Nanobody variants against a Frankia CopG domain protein

Target, a ribbon-helix-helix CopG domain-containing protein from an unclassified Frankia: MPDYTRLTVNINSETAAALKEIAERRGISYTEAVRRAVAILKLVEDETQKGHTIQINEGKRVRDIVLVA

Starting binder, a 125-residue nanobody: EVQLQASGGGFVQPGGSLRLSCAASGYTSSIILMGWFRQAPGKEREFVSAINIRGGGRTYYADSVKGRFTISRDNSKNTVYLQMNSLRAEDTATYYCAPHELEGYFLWVDTYDYWGQGTQVTVSS

Co-folded model of the target and the binder:
Amino acid sequence: MPDYTRLTVNINSETAAALKEIAERRGISYTEAVRRAVAILKLVEDETQKGHTIQINEGKRVRDIVLVA
Amino acid sequence: EVQLQASGGGFVQPGGSLRLSCAASGYTSSIILMGWFRQAPGKEREFVSAINIRGGGRTYYADSVKGRFTISRDNSKNTVYLQMNSLRAEDTATYYCAPHELEGYFLWVDTYDYWGQGTQVTVSS
């Protein structure tokens, strides 16, 4: 059986609205939306720590993205 | 269309200083952030610093340059400056200025657009 850890946090209204929108669009729970968000954040952190860049490819155009504090 | 000219590069010994300038022909209303990225041969493009040219002038720095580099602006001249102190060999690169964009926690620049030839900074003994 999977183990769970309860996490209670306060988030602002903009973050809550974004979670709701993503959850509704994908048909997933808020818990699953948070799980996916953390997975993406960890990927970005691990790859940038290796010196890699994150890019959005728009066909003829590629943008480099930097996570700022 | 905005035209940008980066200048102020040169040769300097480790621990030395240089000041880069990015003069713009004019800022269009869509330009909010101006800044710098750099690229050394064989390495990926790297964000260096950016400054908000509207409002209060909020600044952003890559961790690798915090405390050593200072970005500033003179909006009367449509110019941004990068004061580079305590220079190290790993700061050797071509430095490019370009508009930057901020969305939430993400700062990005379109590095495939041609923003000029940049200015070379070489740090060696």

The site centres on the target's strand residues Gln55, Ile56 and Val62 to Leu67. Around them lie loop residues, including Glu58, Arg61, Val68 and Ala69, and helix residues Glu14, Thr15, Ala18 and Val44. Numbering runs sequentially along each chain and follows no antibody scheme.

All structures and binding outcomes here are computed from models, and none is measured. Each mutant is built on and compared with the reference, the best design so far. The first reference is the starting binder, which has no reliable modelled position on the target.

Mutant 1. With tyrosine 105 to threonine, valine 109 to alanine and aspartate 110 to asparagine, the binder is predicted to bind more weakly than the reference. These swaps shrink two side chains and remove a charge in CDR3, the third antigen-binding loop. Neither design docks reliably, so contacts cannot explain the drop.

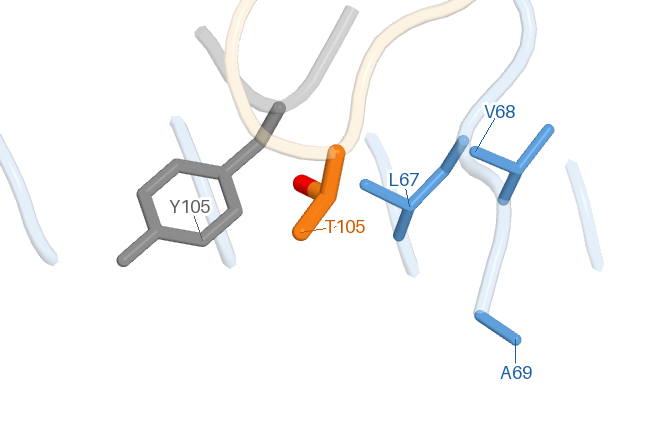
Tyrosine 105 to threonine near target Leu67, Val68 and Ala69, with the old side chain gray, the new one orange and target residues blue. Only one of the repeated predictions is pictured each time, with dashes for its possible hydrogen bonds; the discussion ignores those that don't recur across predictions.

Mutant 2. There is reason to expect that tyrosine 105 to leucine, phenylalanine 106 to tryptophan and valine 109 to serine make binding weaker. CDR3 trades away one aromatic side chain, enlarges another and gains a small polar one. Again there is no dependable complex to interpret.

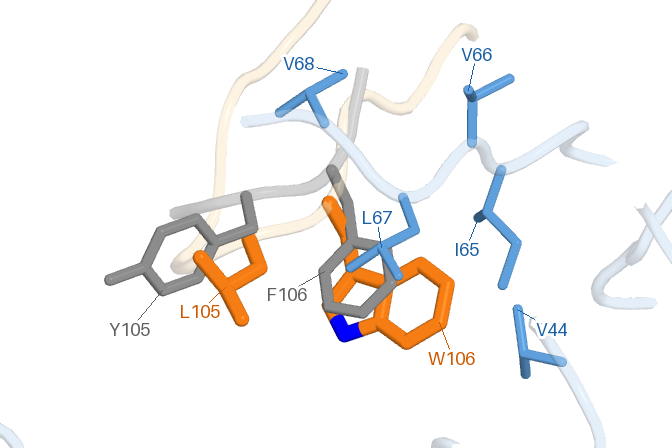
Phenylalanine 106 to tryptophan and tyrosine 105 to leucine, with target Val44 and Ile65 to Val68.

Mutant 3. For glutamate 103 to arginine, phenylalanine 106 to tryptophan and tryptophan 108 to phenylalanine, binding probably improves greatly. A defined complex now appears. Binder Arg103 forms a salt bridge with target Glu58, though it also lies near the like-charged target Arg63. Binder Trp106 rests on target Val44, Ile65, Val66 and Leu67, and binder Phe108 on target Ile56, Arg63 and Ile65. Aromatic rings suit this largely hydrophobic surface, and the charge reversal plausibly replaces repulsion with attraction. No swap can take sole credit, and Trp106 was not enough in mutant 2. This design becomes the reference.

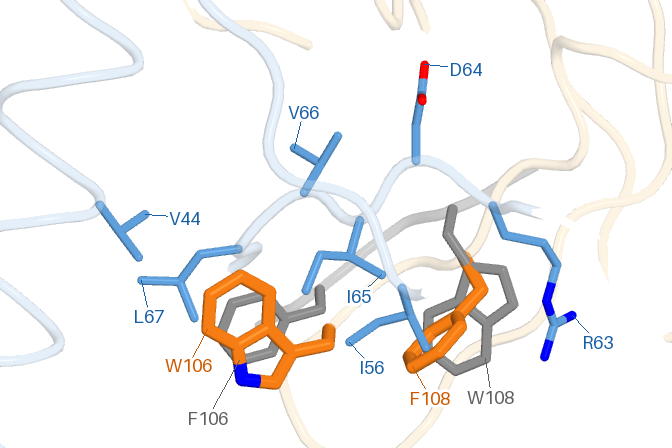
Phenylalanine 106 to tryptophan and tryptophan 108 to phenylalanine, with target Val44, Ile56 and Arg63 to Leu67.

Mutant 4. When tyrosine 105 to serine, valine 109 to alanine and aspartate 110 to asparagine are modelled, the complex is strongly destabilized. In the reference, binder Tyr105 and Val109 make backbone hydrogen bonds with target Val68 and Asp64 respectively, and the tyrosine touches target Ala69. Binder Asp110 forms a salt bridge with target Arg61 and leans on target Arg63. The mutant has no settled placement, perhaps because neutral asparagine gives up that bridge while the smaller side chains cover less surface.

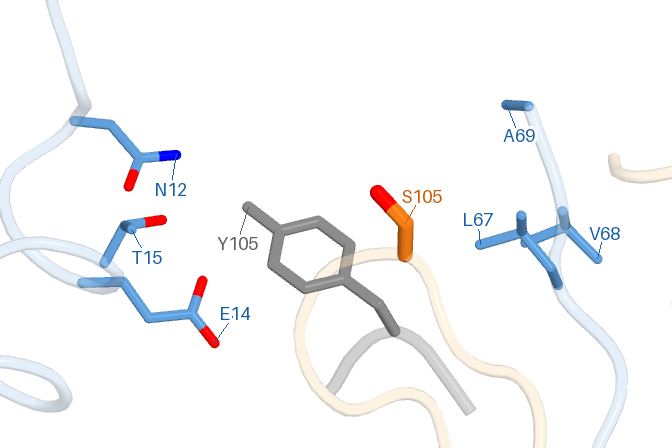
Tyrosine 105 to serine, with target Glu14, Thr15 and Leu67 to Ala69.

Mutant 5. Carrying tyrosine 105 to aspartate, phenylalanine 108 to tryptophan and tyrosine 112 to asparagine, the binder probably binds about as well as the reference, which stays. Binder Asp105 loses target Ala69 but keeps the bond to target Val68, which uses only backbone atoms. Binder Trp108 meets the same three residues as the phenylalanine. Binder Asn112 only grazes target Val62, where the tyrosine packed, and binder Trp106 loses target Val44. These side-chain contacts seem dispensable here.

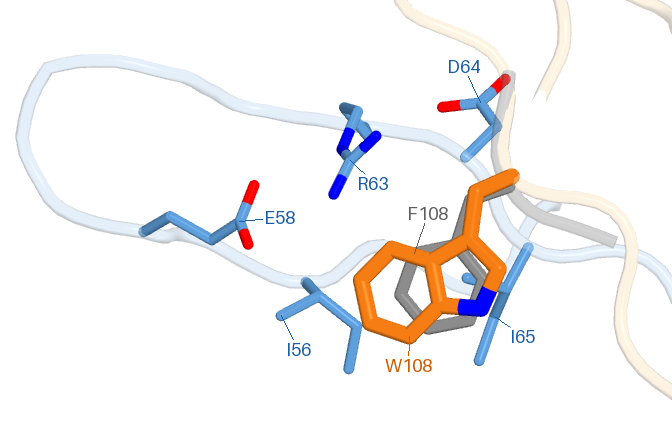
Phenylalanine 108 to tryptophan, with target Ile56, Glu58 and Arg63 to Ile65.

Mutant 6. Under aspartate 110 to leucine and tyrosine 112 to phenylalanine, predicted binding is severely impaired, and the docking becomes uncertain. Leucine cannot pair with target Arg61, whereas phenylalanine keeps the ring that lay on target Val62. Since binder position 112 accepted a harsher change in mutant 5, the lost acid is the likelier cause.

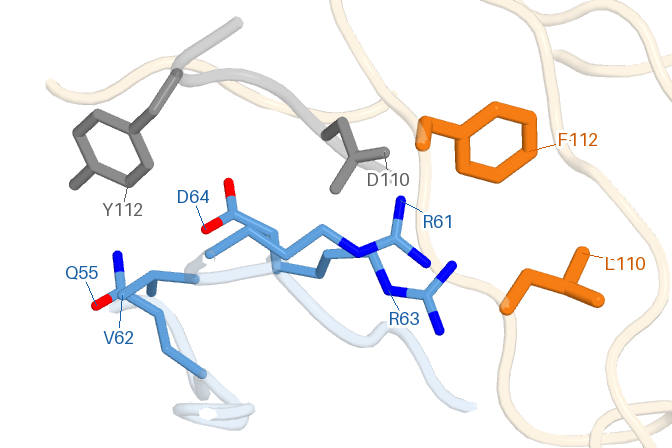
Aspartate 110 to leucine and tyrosine 112 to phenylalanine, laid onto the reference pose beside target Gln55 and Arg61 to Asp64.

Mutant 7. The mutant with leucine 102 to proline and phenylalanine 108 to tryptophan is expected to bind far more weakly than the reference. No reliable complex forms. Binder Leu102 only brushed target Val68, and Trp108 was tolerated in mutant 5, so proline may act by constraining the CDR3 backbone.

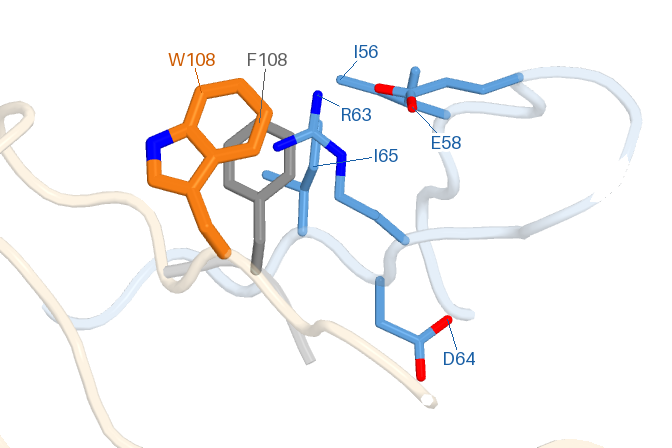
Phenylalanine 108 to tryptophan, with target Ile56, Glu58 and Arg63 to Ile65.

Mutant 8. There is reason to expect that glutamate 101 to histidine, tyrosine 105 to aspartate and tryptophan 106 to phenylalanine make binding much weaker. The binder's placement is lost. Histidine removes the acid that formed a salt bridge with target Arg63, and phenylalanine offers less surface to target Ile65, Val66 and Leu67. Binder Asp105 was tolerated earlier, so suspicion falls on these two.

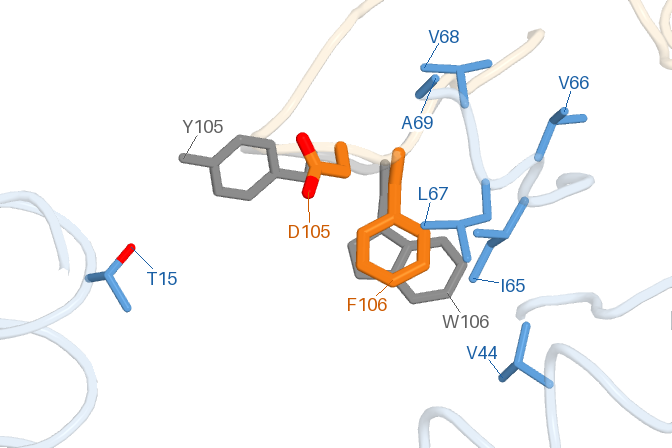
Tryptophan 106 to phenylalanine and tyrosine 105 to aspartate, with target Thr15, Val44 and Ile65 to Ala69.

Mutant 9. For tyrosine 105 to tryptophan and valine 109 to tyrosine, binding probably improves. Binder Trp105 keeps the backbone bond to target Val68 and, leaving target Ala69, reaches Glu14, Thr15 and Ala18 on a target helix. Binder Tyr109 keeps the backbone bond to target Asp64 and adds packing and another hydrogen bond there. The larger rings seem to widen the interface while preserving the backbone pairing, although binder Trp106 loses target Val44. This design becomes the reference.

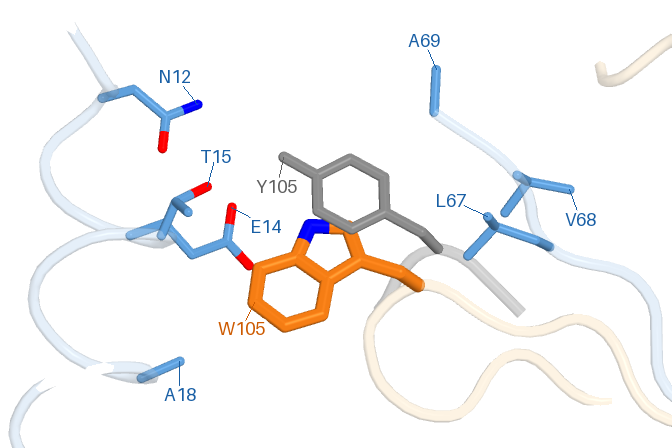
Tyrosine 105 to tryptophan, with target Glu14, Thr15, Ala18 and Leu67 to Ala69.

Mutant 10. When tryptophan 105 to aspartate, tryptophan 106 to tyrosine and leucine 107 to valine are modelled, the complex is greatly destabilized and loses its defined arrangement. Binder Leu107 had bonded to the backbone of target Val66 and packed against target Val68. All three side chains shrink, which likely strips hydrophobic cover from the target's helix and strand together.

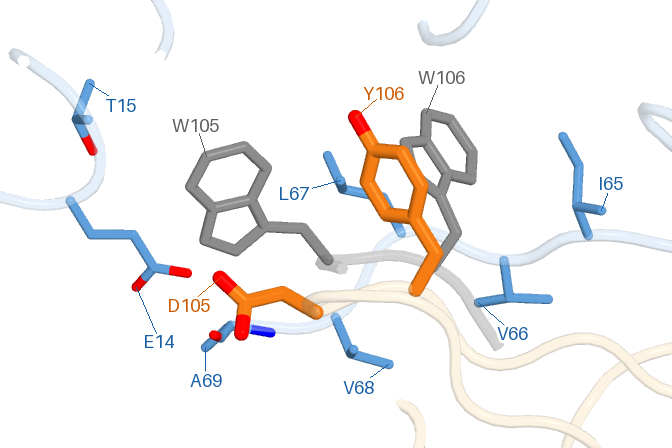
Tryptophan 105 to aspartate and tryptophan 106 to tyrosine, laid onto the reference pose beside target Glu14, Thr15 and Ile65 to Ala69.

Mutant 11. Carrying tryptophan 106 to lysine, tyrosine 109 to serine and threonine 111 to arginine, the binder is probably far weaker than the reference. It no longer docks convincingly. Lysine brings a charge to the hydrophobic patch at target Ile65 to Leu67, and serine removes the ring from target Asp64. Arginine could in principle pair with that aspartate, which binder Thr111 touched, but no rescue is seen.

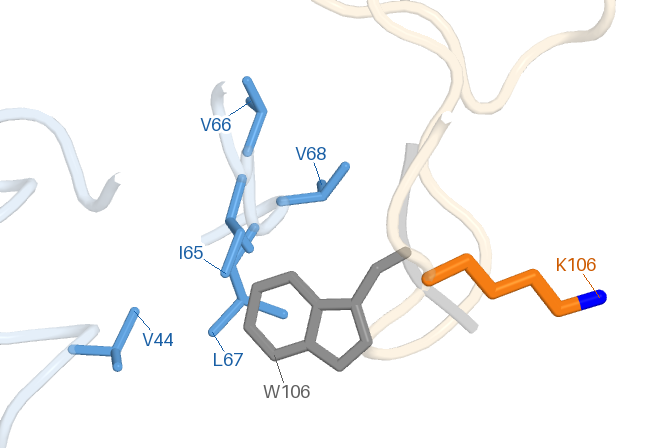
Tryptophan 106 to lysine, with target Val44 and Ile65 to Val68.

Mutant 12. Under glutamate 101 to histidine, phenylalanine 108 to tryptophan and tyrosine 109 to glutamate, computed binding is badly impaired, with no stable placement. The acid that paired with target Arg63 is gone, and a new one takes the position facing target Asp64. Lost attraction and added repulsion seem likelier causes than the previously tolerated binder Trp108.

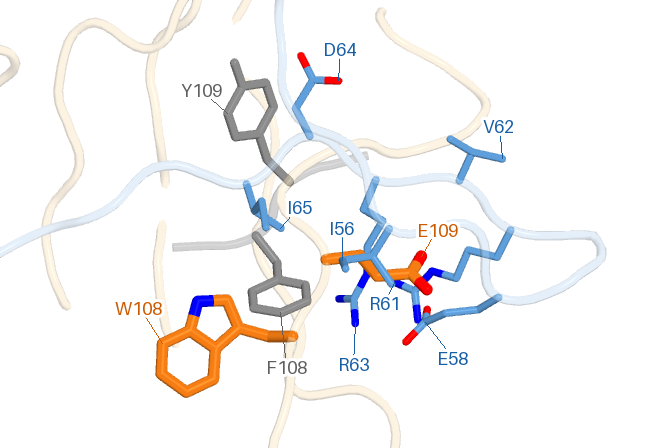
Phenylalanine 108 to tryptophan and tyrosine 109 to glutamate, laid onto the reference pose beside target Ile56, Glu58 and Arg61 to Ile65.

Mutant 13. The mutant with arginine 103 to histidine and aspartate 110 to asparagine is predicted to bind much more weakly than the reference. It still docks, but the salt bridges to target Glu58 and Arg61 both vanish. Binder His103 only skims target Arg63, and binder Asn110 makes marginal contact with target Arg61 to Arg63. This suggests that the two charge pairs matter, at least jointly, and that polarity alone cannot replace them.

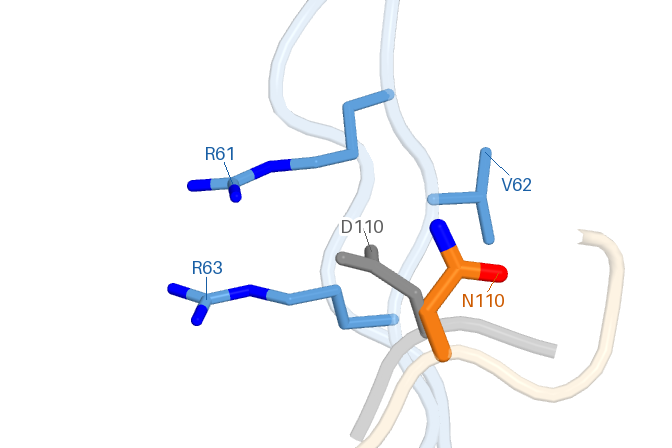
Aspartate 110 to asparagine, with target Arg61, Val62 and Arg63.

Mutant 14. There is reason to expect that leucine 102 to phenylalanine, tryptophan 105 to valine and phenylalanine 108 to valine make binding far weaker. The model gives no trustworthy complex. Valine is hydrophobic but probably too short to reach the target's helix from binder position 105, or target Ile56 and Ile65 from position 108. The effect of added bulk at binder position 102, near target Val68, is unclear.

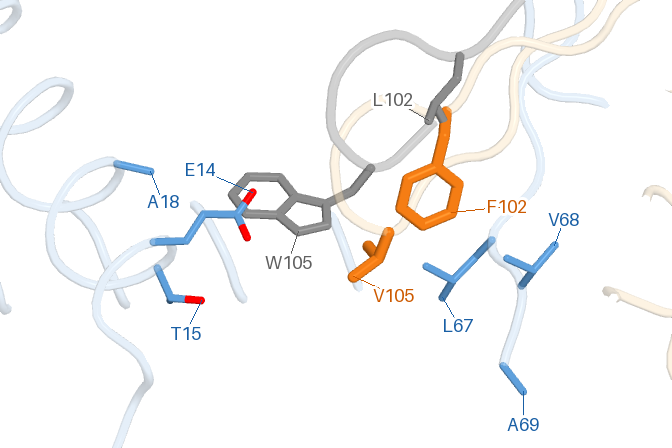
Tryptophan 105 to valine and leucine 102 to phenylalanine, with target Glu14, Thr15, Ala18 and Leu67 to Ala69.

Mutant 15. For phenylalanine 108 to threonine, tyrosine 109 to glutamate and aspartate 110 to serine, binding probably deteriorates sharply. The binder finds no clear position. The swaps remove the ring from target Ile56 and Ile65, put an acid opposite target Asp64 and take away the partner of target Arg61. Any of these could contribute.

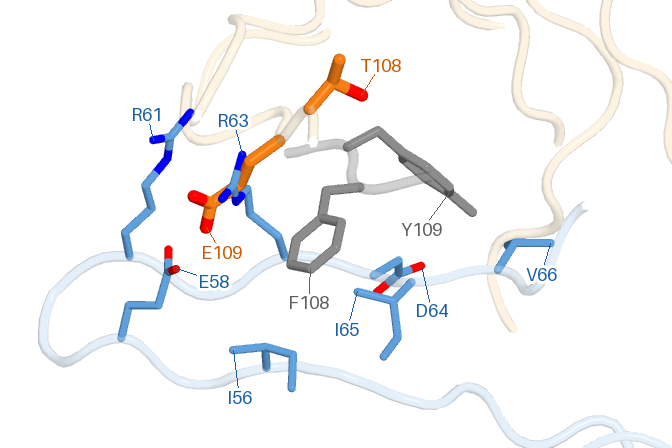
Phenylalanine 108 to threonine and tyrosine 109 to glutamate, laid onto the reference pose beside target Ile56, Arg61 and Arg63 to Val66.

Mutant 16. When tryptophan 105 to aspartate, tryptophan 106 to tyrosine and aspartate 110 to proline are modelled, the complex is heavily destabilized and poorly defined. As in mutant 10, both tryptophans and their broad packing surfaces go. Proline also forfeits the bridge to target Arg61 and may distort the adjoining backbone pairing.

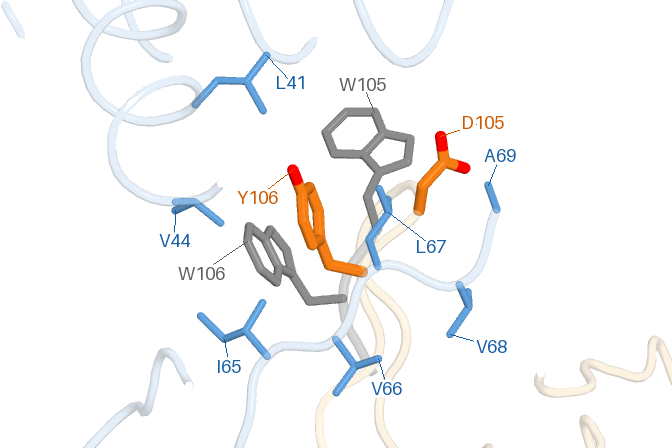
Tryptophan 105 to aspartate and tryptophan 106 to tyrosine, with target Leu41, Val44 and Ile65 to Ala69.

Mutant 17. Carrying arginine 103 to glutamine, phenylalanine 108 to isoleucine and tyrosine 109 to glutamate, the binder is probably much weaker than the reference. Its docking is unresolved. Glutamine has no charge for target Glu58, isoleucine lacks the flat ring that covered target Ile56 and Ile65, and glutamate may again repel target Asp64.

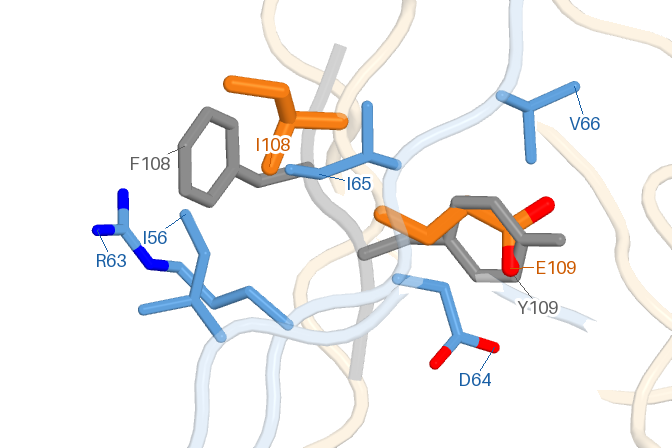
Phenylalanine 108 to isoleucine and tyrosine 109 to glutamate, with target Ile56 and Arg63 to Val66.

Mutant 18. Under arginine 103 to glutamate, leucine 107 to tyrosine and threonine 111 to tyrosine, expected binding is greatly impaired, and no firm complex emerges. Restoring the original glutamate likely turns attraction to target Glu58 into repulsion. The tyrosines may also crowd spots where smaller side chains touched target Val68 and Asp64.

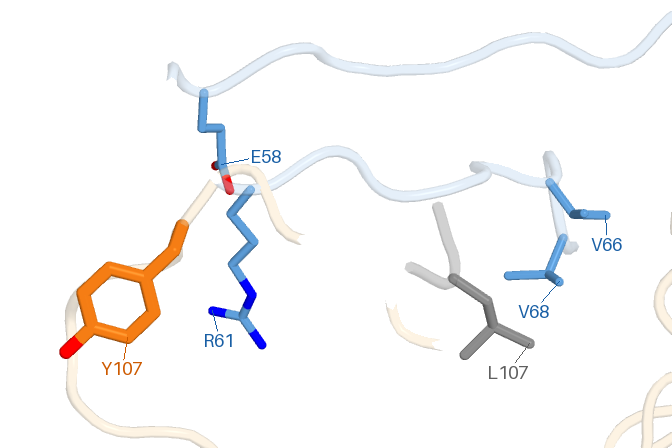
Leucine 107 to tyrosine, laid onto the reference pose with target Glu58, Arg61, Val66 and Val68.

Mutant 19. The mutant with serine 29 to glycine and leucine 33 to isoleucine in CDR1, plus histidine 100 to alanine in CDR3, is predicted to bind more strongly than the reference. None of these positions holds a steady target contact before or after. Elsewhere, binder framework residue Phe47 gains packing on target Val68, and binder Trp105 lets go of target Thr15 while gaining packing and a backbone bond with target Ala69. The benefit seems indirect, perhaps through how the loops sit. This design becomes the reference.

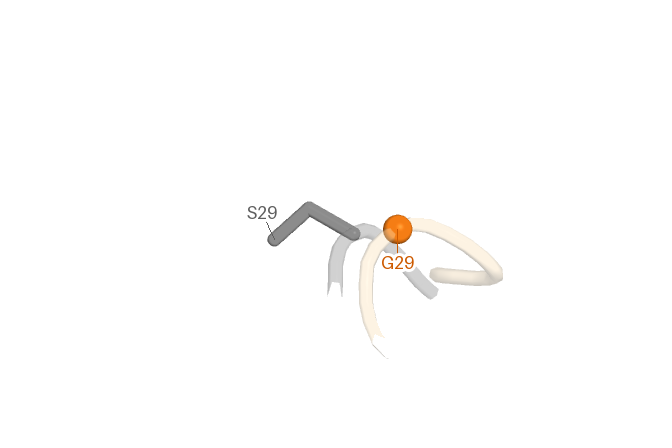
Serine 29 to glycine, with no target residue near enough to be drawn.

Mutant 19 is the best design overall, with a confidently modelled interface and far better predicted binding than the start. It carries the swaps of mutants 3, 9 and 19.

Final sequence: EVQLQASGGGFVQPGGSLRLSCAASGYTGSIIIMGWFRQAPGKEREFVSAINIRGGGRTYYADSVKGRFTISRDNSKNTVYLQMNSLRAEDTATYYCAPAELRGWWLFYDTYDYWGQGTQVTVSS

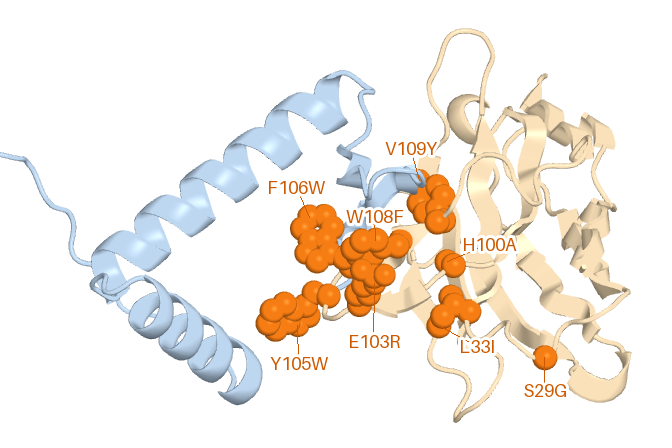
The whole final complex, with the target pale blue, the binder pale orange and side chains that differ from the start as orange spheres.

The predictions favor a CDR3 that runs along the target's strand, with binder positions 105, 107 and 109 making backbone bonds to target Val68 and Ala69, Val66, and Asp64 respectively. They favor tryptophan at binder 106 over target Ile65 to Leu67, leucine at 107 against target Val66 and Val68, and an aromatic ring at 108 over target Ile56 and Ile65. Tryptophan at binder 105 and tyrosine at 109 are favored as a pair, though neither is essential. The binder's framework adds support, with Phe47 and Tyr60 on target Val68, Glu44 on target Thr53, and Arg45 in a salt bridge with target Asp64.

The favored CDR3 charges complement the target's: binder Glu101 with target Arg63, binder Arg103 with target Glu58, and binder Asp110 with target Arg61. Since every swap came in a group, single-position preferences remain inferences. On that basis, the predictions argue against neutralizing or reversing these charges, shrinking the side chains at binder 106 to 108, placing an acid at 109, or putting proline at 102 or 110.